# Mutating a minibinder against phosphoglycerate mutase

The target is the enzyme phosphoglycerate mutase from Floricoccus, possibly just one domain of it.

Target sequence: MSTTVYIVRHAQSAKDKGSESTRPLSNDGIIASEKLVQYYLDKNIEQVISSPYTRAIQTVEPLAKKLNLNIEIIDDLRECKFVADNQILSDSEVYPLVEKMFADENYSQTGAESFSQCQSRALKTLYTLLDDYQNKNIVLCSHGFLIMSLCNYFDKSYDFESLKNSSKPDLYELIFDDKKLKEITRITSLNI

The starting binder is a helical protein of 63 residues: MSEKEERKILREFYKAFQNAMNKGDKDEFERLYEKYSGIDEDMAINADYYYDRFLERLKEKEQ

Co-folded model of the target and the binder:
Amino acid sequence: MSTTVYIVRHAQSAKDKGSESTRPLSNDGIIASEKLVQYYLDKNIEQVISSPYTRAIQTVEPLAKKLNLNIEIIDDLRECKFVADNQILSDSEVYPLVEKMFADENYSQTGAESFSQCQSRALKTLYTLLDDYQNKNIVLCSHGFLIMSLCNYFDKSYDFESLKNSSKPDLYELIFDDKKLKEITRITSLNI
Amino acid sequence: MSEKEERKILREFYKAFQNAMNKGDKDEFERLYEKYSGIDEDMAINADYYYDRFLERLKEKEQ
Repeated sequence: MSTTVYIVRHAQSAKDKGSESTRPLSNDGIIASEKLVQYYLDKNIEQVISSPYTRAIQTVEPLAKKLNLNIEIIDDLRECKFVADNQILSDSEVYPLVEKMFADENYSQTGAESFSQCQSRALKTLYTLLDDYQNKNIVLCSHGFLIMSLCNYFDKSYDFESLKNSSKPDLYELIFDDKKLKEITRITSLNI
Repeated sequence: MSEKEERKILREFYKAFQNAMNKGDKDEFERLYEKYSGIDEDMAINADYYYDRFLERLKEKEQ
């Protein structure tokens, strides 16, 4: 018997609304979140888990509603903290910073997280969920950097370029025998 | 408000709204909507999302 962890990167967010934690999905993101439901209906999903950030919760809310499940919210699934509170980075600043964080796992801005710190809390959460949901299928919604740091632990080909090429939403399947990873697959068959 | 405090409020918000929606408790839902939409504009946007989902659930039950 195996455990499948279906990992979802949140759908497109509305870039000029809310704070980092409250920023909601865009209209296109809402449409995409509704389209995700059909993919999971025949996967025997027994729990839906999410980051505390609004954009992640909204991505899986249509699925949770359809399955009549409450979303389990886990704080450690929040996006990596790239900068200290009250700092703002432009897009041209973010990619070089993230690239450096992948190249030097202990690098962090003052008051922020490193790659290894984000990866560590993601792995701790994953192994707790594998214990809690042994031999079950679950959906886990989180963020681009966190997801890639988690996948990178198991397969180094999931790197900075993988993050740059990822979409919103993006879907991954991780298949475990107990706590041993058997397979990672990125799902590209959905046209979202 | 700090990012940590905002995340805590968000977790409480979503837990309470999910519970009210699952029970179909309209009075509790309206109380929560007024409470959280009154905190600030960002929370009002989030509360409005759940209000729309609640209305959808009511329409589905009428079928």

The site spans the target's loop around T22, a helix bearing T54, I57, E61 and K65, and a stretch from N70 to D85. Binder helices 1 and 3 lie against it. Every structure and outcome here is computed, and none has been checked by experiment.

Each mutant is compared with the parent, the best design so far. Residues belong to the binder unless marked as the target's.

## L10M and E56L

L10 rests against target S21 and T22, and E56 forms a salt bridge with target K65. From what the model says, the mutations likely leave binding about the same, so the parent stays. M10 touches only target T22 and L56 has no lasting contact, suggesting that the E56 bridge is dispensable.

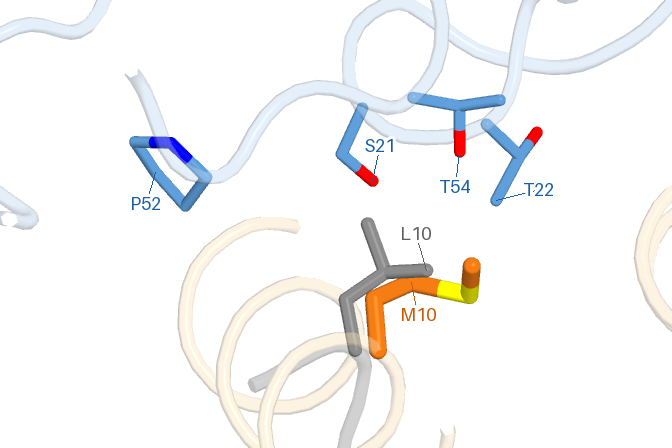
L10M near target S21 and T22, with the old side chain gray, the new one orange and target residues blue. Dashes in these pictures mark polar contacts in a single prediction; the text goes by what most predictions agree on, which may be fewer bonds.

## E6N and D42E

E6 hydrogen-bonds to target S19 and S21, while D42 lies against target G18 and T22. With these mutations, the binder is expected to fall far short of the parent. N6 loses the bond to target S21, and E42 gains one to target T22. This loop may be sensitive to side-chain length or charge.

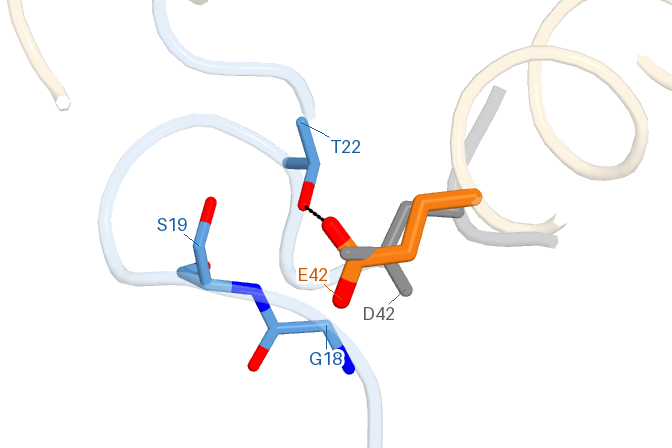
D42E beside target G18, S19 and T22.

## E3D and R57N

E3 pairs with target K81 near target D85, and R57 grazes target K65. The mutations probably improve predicted binding, and both carry forward. The shorter D3 hydrogen-bonds to target Y53 instead, while N57 remains peripheral. Position 3 changes contacts more, but the two effects cannot be separated.

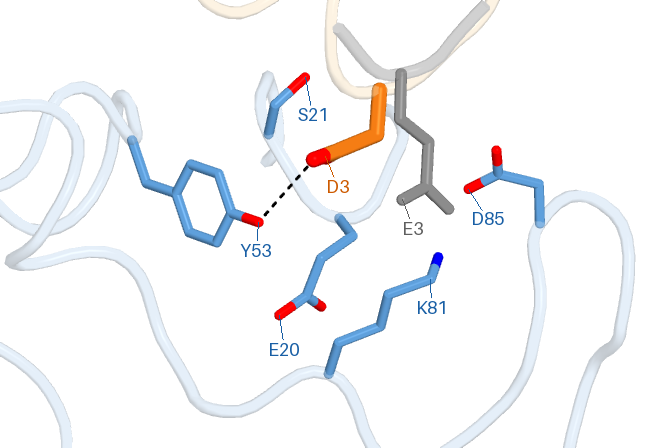
E3D among target Y53, K81 and D85.

## R11I, N46V and R53F

R11 touches target I73 and pairs with target D75. N46 hydrogen-bonds to target T54 and the T22 backbone, and R53 pairs with target E61 near target K65. Predicted affinity is gained, and this mutant becomes the parent.

I11 meets target P52 and D75, V46 meets target T22, and F53 lies against target E61. D3 returns to target K81 and D85. Burying polar groups means stripping away their water, so nonpolar contact may serve better at some of these positions.

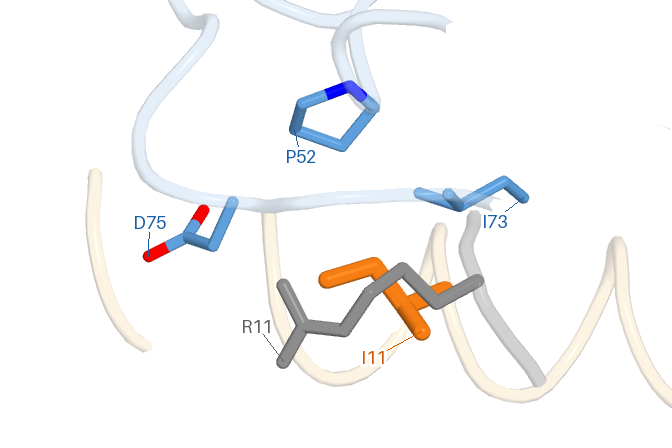
R11I beside target P52, I73 and D75.

## Y14F and Y50R

Y14 hydrogen-bonds to target T54 and touches target I57 and I73, while Y50 hydrogen-bonds to target E61. According to the model, the pair likely enhances binding, and both mutations are kept. F14, lacking the hydroxyl, nestles among target I57, I71 and I73, and R50 forms a salt bridge with target E61. Each plausibly matches its surroundings better, one oily and the other acidic.

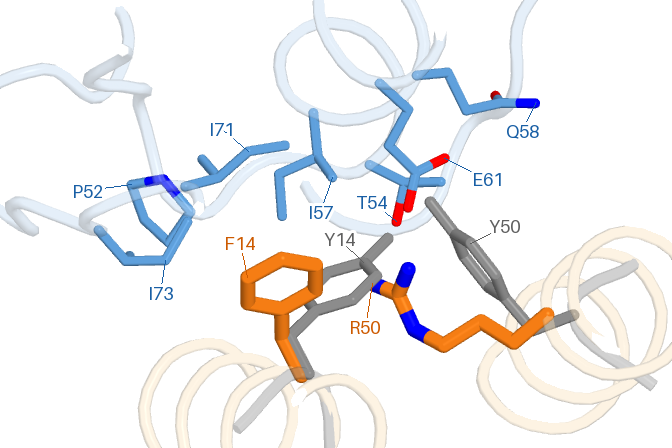
Y14F and Y50R with target T54, I57, E61, I71 and I73.

## S2T, E41P and R50Y

S2 brushes target D85, E41 has no lasting contact, and R50 pairs with target E61. This mutant is predicted to underperform the parent and is dropped. T2 and P41 add no contacts, and Y50 only skims target I57 and E61. The lost bridge may matter, though proline could also disturb helix 3.

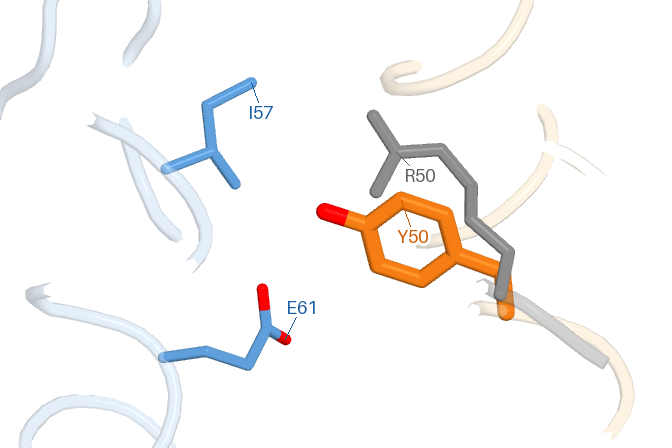
R50Y near target I57 and E61.

## F14Y and R50F

F14 sits among the target isoleucines, and R50 pairs with target E61. These mutations probably impair modelled binding. Y14 keeps those nonpolar contacts and hydrogen-bonds to target E61, while F50 touches target I57. A neutral hydrogen bond may be a poor substitute for the charge pair.

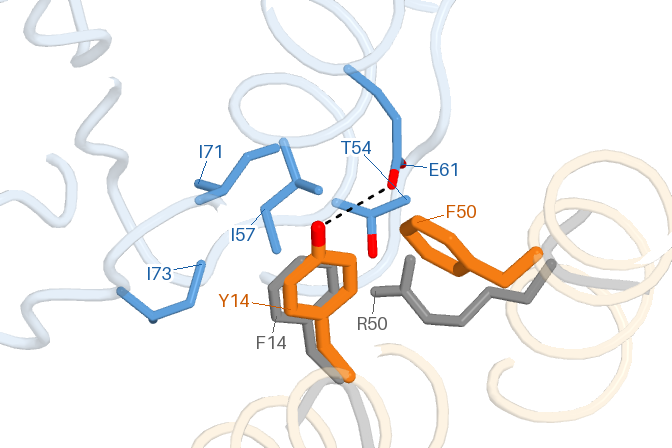
F14Y and R50F around target I57, E61, I71 and I73.

## D48I and R50F

D48 has no regular target partner, whereas R50 has target E61. As a result of these mutations, predicted affinity is lost. I48 stays out of the interface and F50 again meets target I57, pointing to position 50 as the likelier cause.

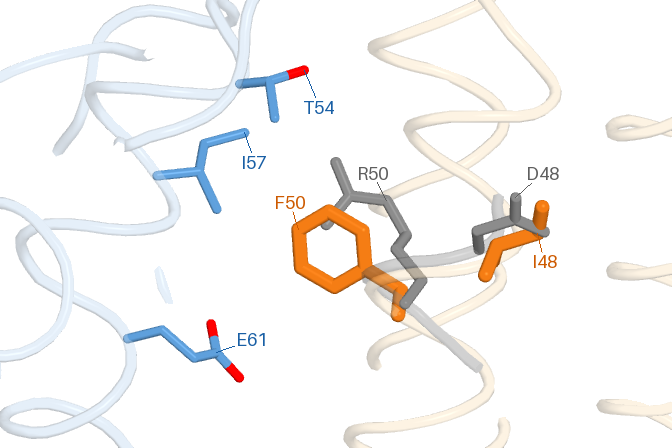
R50F and D48I with target T54, I57 and E61.

## F14Y, K23N and R50F

K23 makes no lasting contact, F14 touches the target isoleucines, and R50 bridges to target E61. The model suggests that this combination diminishes binding. Y14 and F50 repeat their earlier contacts, and N23 adds none, so it apparently offers no rescue.

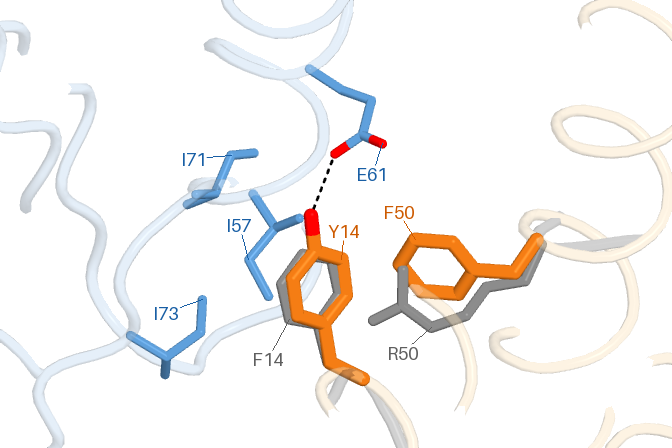
F14Y and R50F beside target I57, E61, I71 and I73.

## V46N and N57W

V46 leans on target T22, and N57 grazes target K65. With both mutations included, the binder is expected to trail the parent. N46 regains its hydrogen bonds to target T22 and T54, and W57 settles against target K65, but I45 loses target K17. The restored bonds may not repay the cost of burying an amide, though tryptophan could also be responsible.

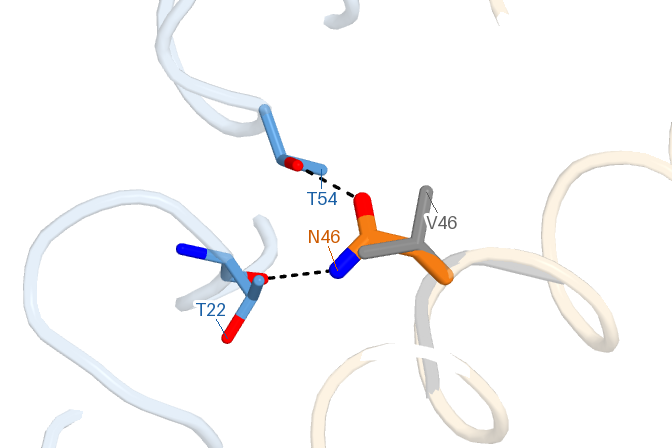
V46N beside target T22 and T54.

## Q18I and R50W

Q18 touches target N70 and hydrogen-bonds to the target I71 backbone, while R50 pairs with target E61. The mutations probably weaken predicted binding by a large margin. I18 hardly reaches target N70, and W50 covers target I57 and E61 without a charge. Losing both polar anchors may explain the size of the drop.

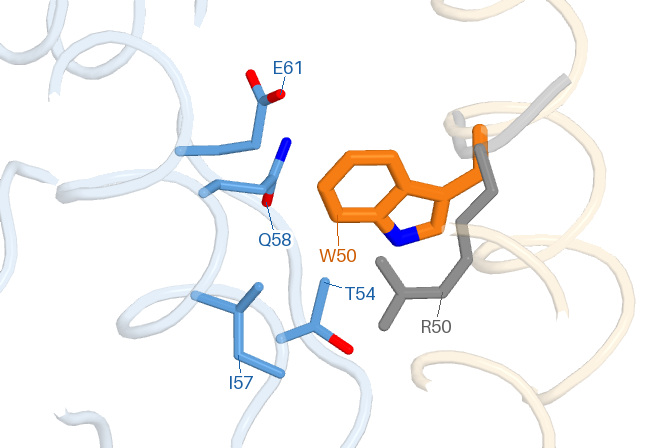
R50W near target I57, Q58 and E61.

## F14L and F17R

F14 contacts target I57, I71 and I73, and F17 brushes target E61. Much predicted affinity is lost. L14 touches the same isoleucines and R17 pairs with target E61, but D3 loses target K81 and D85. Leucine may fill the patch less well, or removing the rings may loosen the binder's own packing.

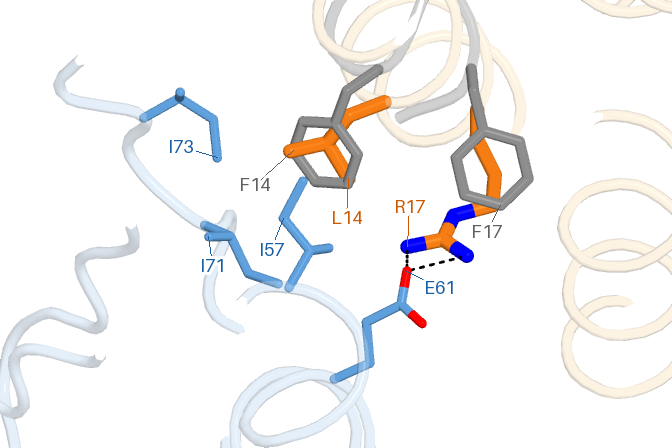
F14L and F17R with target I57, E61, I71 and I73.

## E6D and R7S

E6 hydrogen-bonds to target S19 and S21. R7 pairs with target D75 and lies along target Y53 and R78. By the model's account, the mutations likely reduce binding. D6 keeps only target S21, and S7 only a hydrogen bond to target D75. Both side chains seem too short to span their sites.

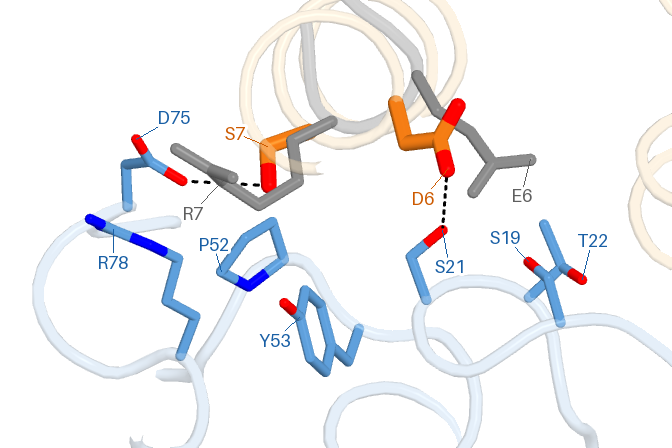
R7S and E6D with target S19, S21, Y53, D75 and R78.

## S2T, K15R and K26V

S2 brushes target D85, while K15 and K26 lack lasting contacts. This mutant is expected to track the parent closely and is not carried forward. T2 and V26 change little at the interface, and R15 hydrogen-bonds to the target I73 backbone. R50 loses its salt bridge, so either the new bond compensates or that bridge is not the whole value of R50.

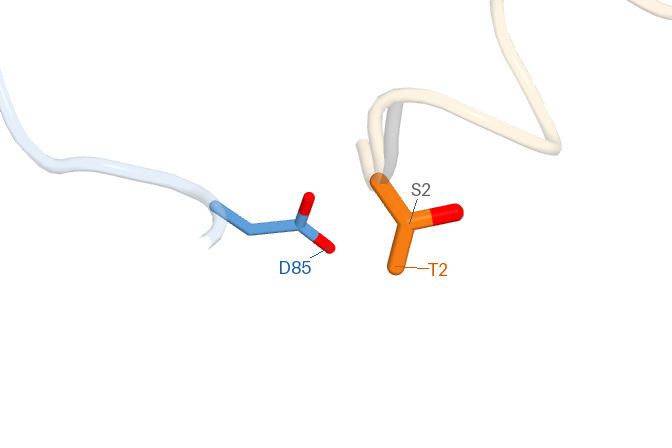
S2T near target D85.

## D42L and Y49H

D42 lies against target G18, S19 and T22. Y49 touches target T54 and Q58 and hydrogen-bonds to target E61. The pair probably impairs modelled binding. L42 retains only target G18, and H49 meets target P24 instead, so helix 3 may lose grip on both the loop and the target helix.

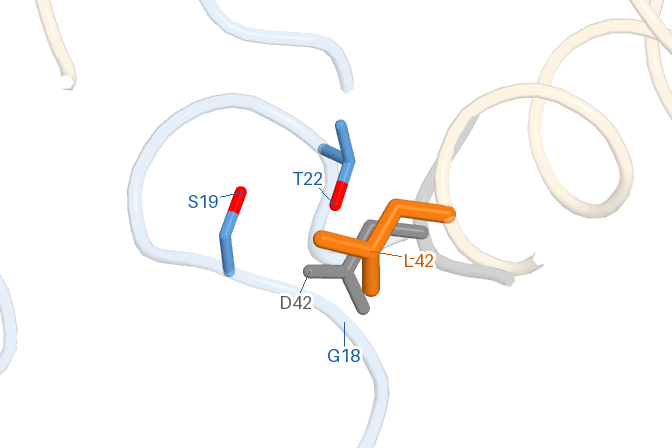
D42L beside target G18, S19 and T22.

## M1Q, D3R and V46Q

M1 grazes target N86, D3 pairs with target K81 and contacts target D85, and V46 touches target T22. Predicted affinity falls steeply. Q1 has no lasting contact, R3 pairs with target D85 in place of K81, and Q46 hydrogen-bonds to target T22 and T54. I45 loses target K17 and P24, hinting that an amide at 46 unsettles nearby packing, although the charge reversal may contribute.

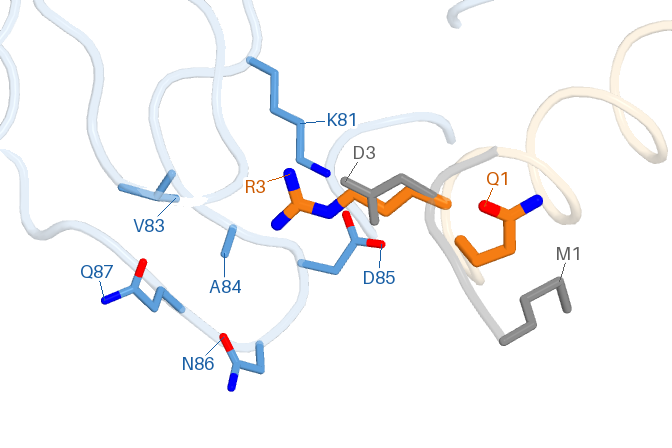
D3R and M1Q near target K81, D85 and N86.

## F14Q and F17L

F14 sits on the target isoleucines, and F17 skims target E61. In the model, these mutations likely diminish binding. Q14 hydrogen-bonds to target T54 and touches target I57 but loses target I71 and I73, while L17 has no lasting contact. A polar side chain seems ill suited to this oily patch.

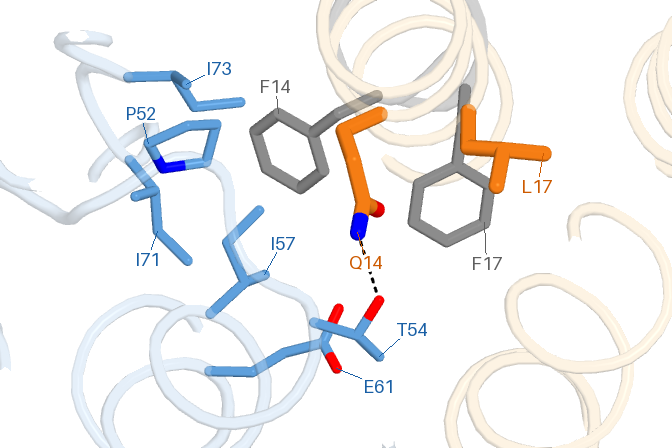
F14Q and F17L with target T54, I57, I71 and I73.

## What this target wants from a binder

The best design carries E3D, R11I, Y14F, N46V, Y50R, R53F and R57N. It is predicted to bind far better than the start, and the model is confident in its interface.

Final sequence: MSDKEERKILIEFFKAFQNAMNKGDKDEFERLYEKYSGIDEDMAIVADYRYDFFLENLKEKEQ

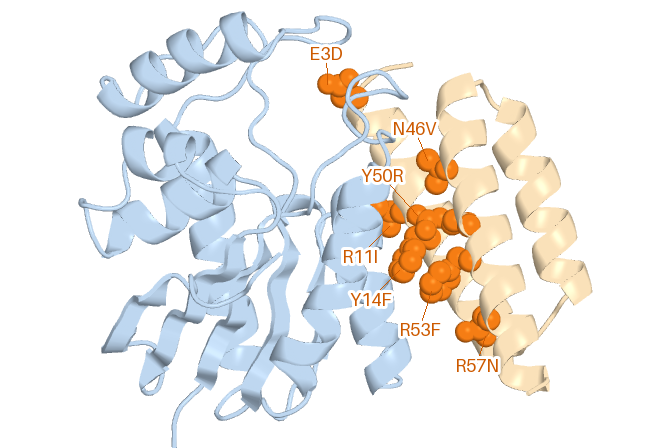
The final complex, with the target pale blue, the binder pale orange and side chains that differ from the start as orange spheres.

The predictions favor a nonpolar center: F14 on target I57, I71 and I73, I11 by target P52, and V46 on target T22, with F53 farther along helix 3. Around it they favor polar side chains of suitable reach: D3 for target K81, E6 for target S19 and S21, R7 for target D75, Q18 for the target I71 backbone, D42 against the target loop, and Y49 and R50 for target E61.

They disfavor aromatic residues at 50, amides at 46, shorter side chains at 6 and 7, and the tested replacements for F14. Since mutations always come in groups, each preference is an inference. Across these mutants, a new hydrogen bond or salt bridge is no guarantee of better predicted binding.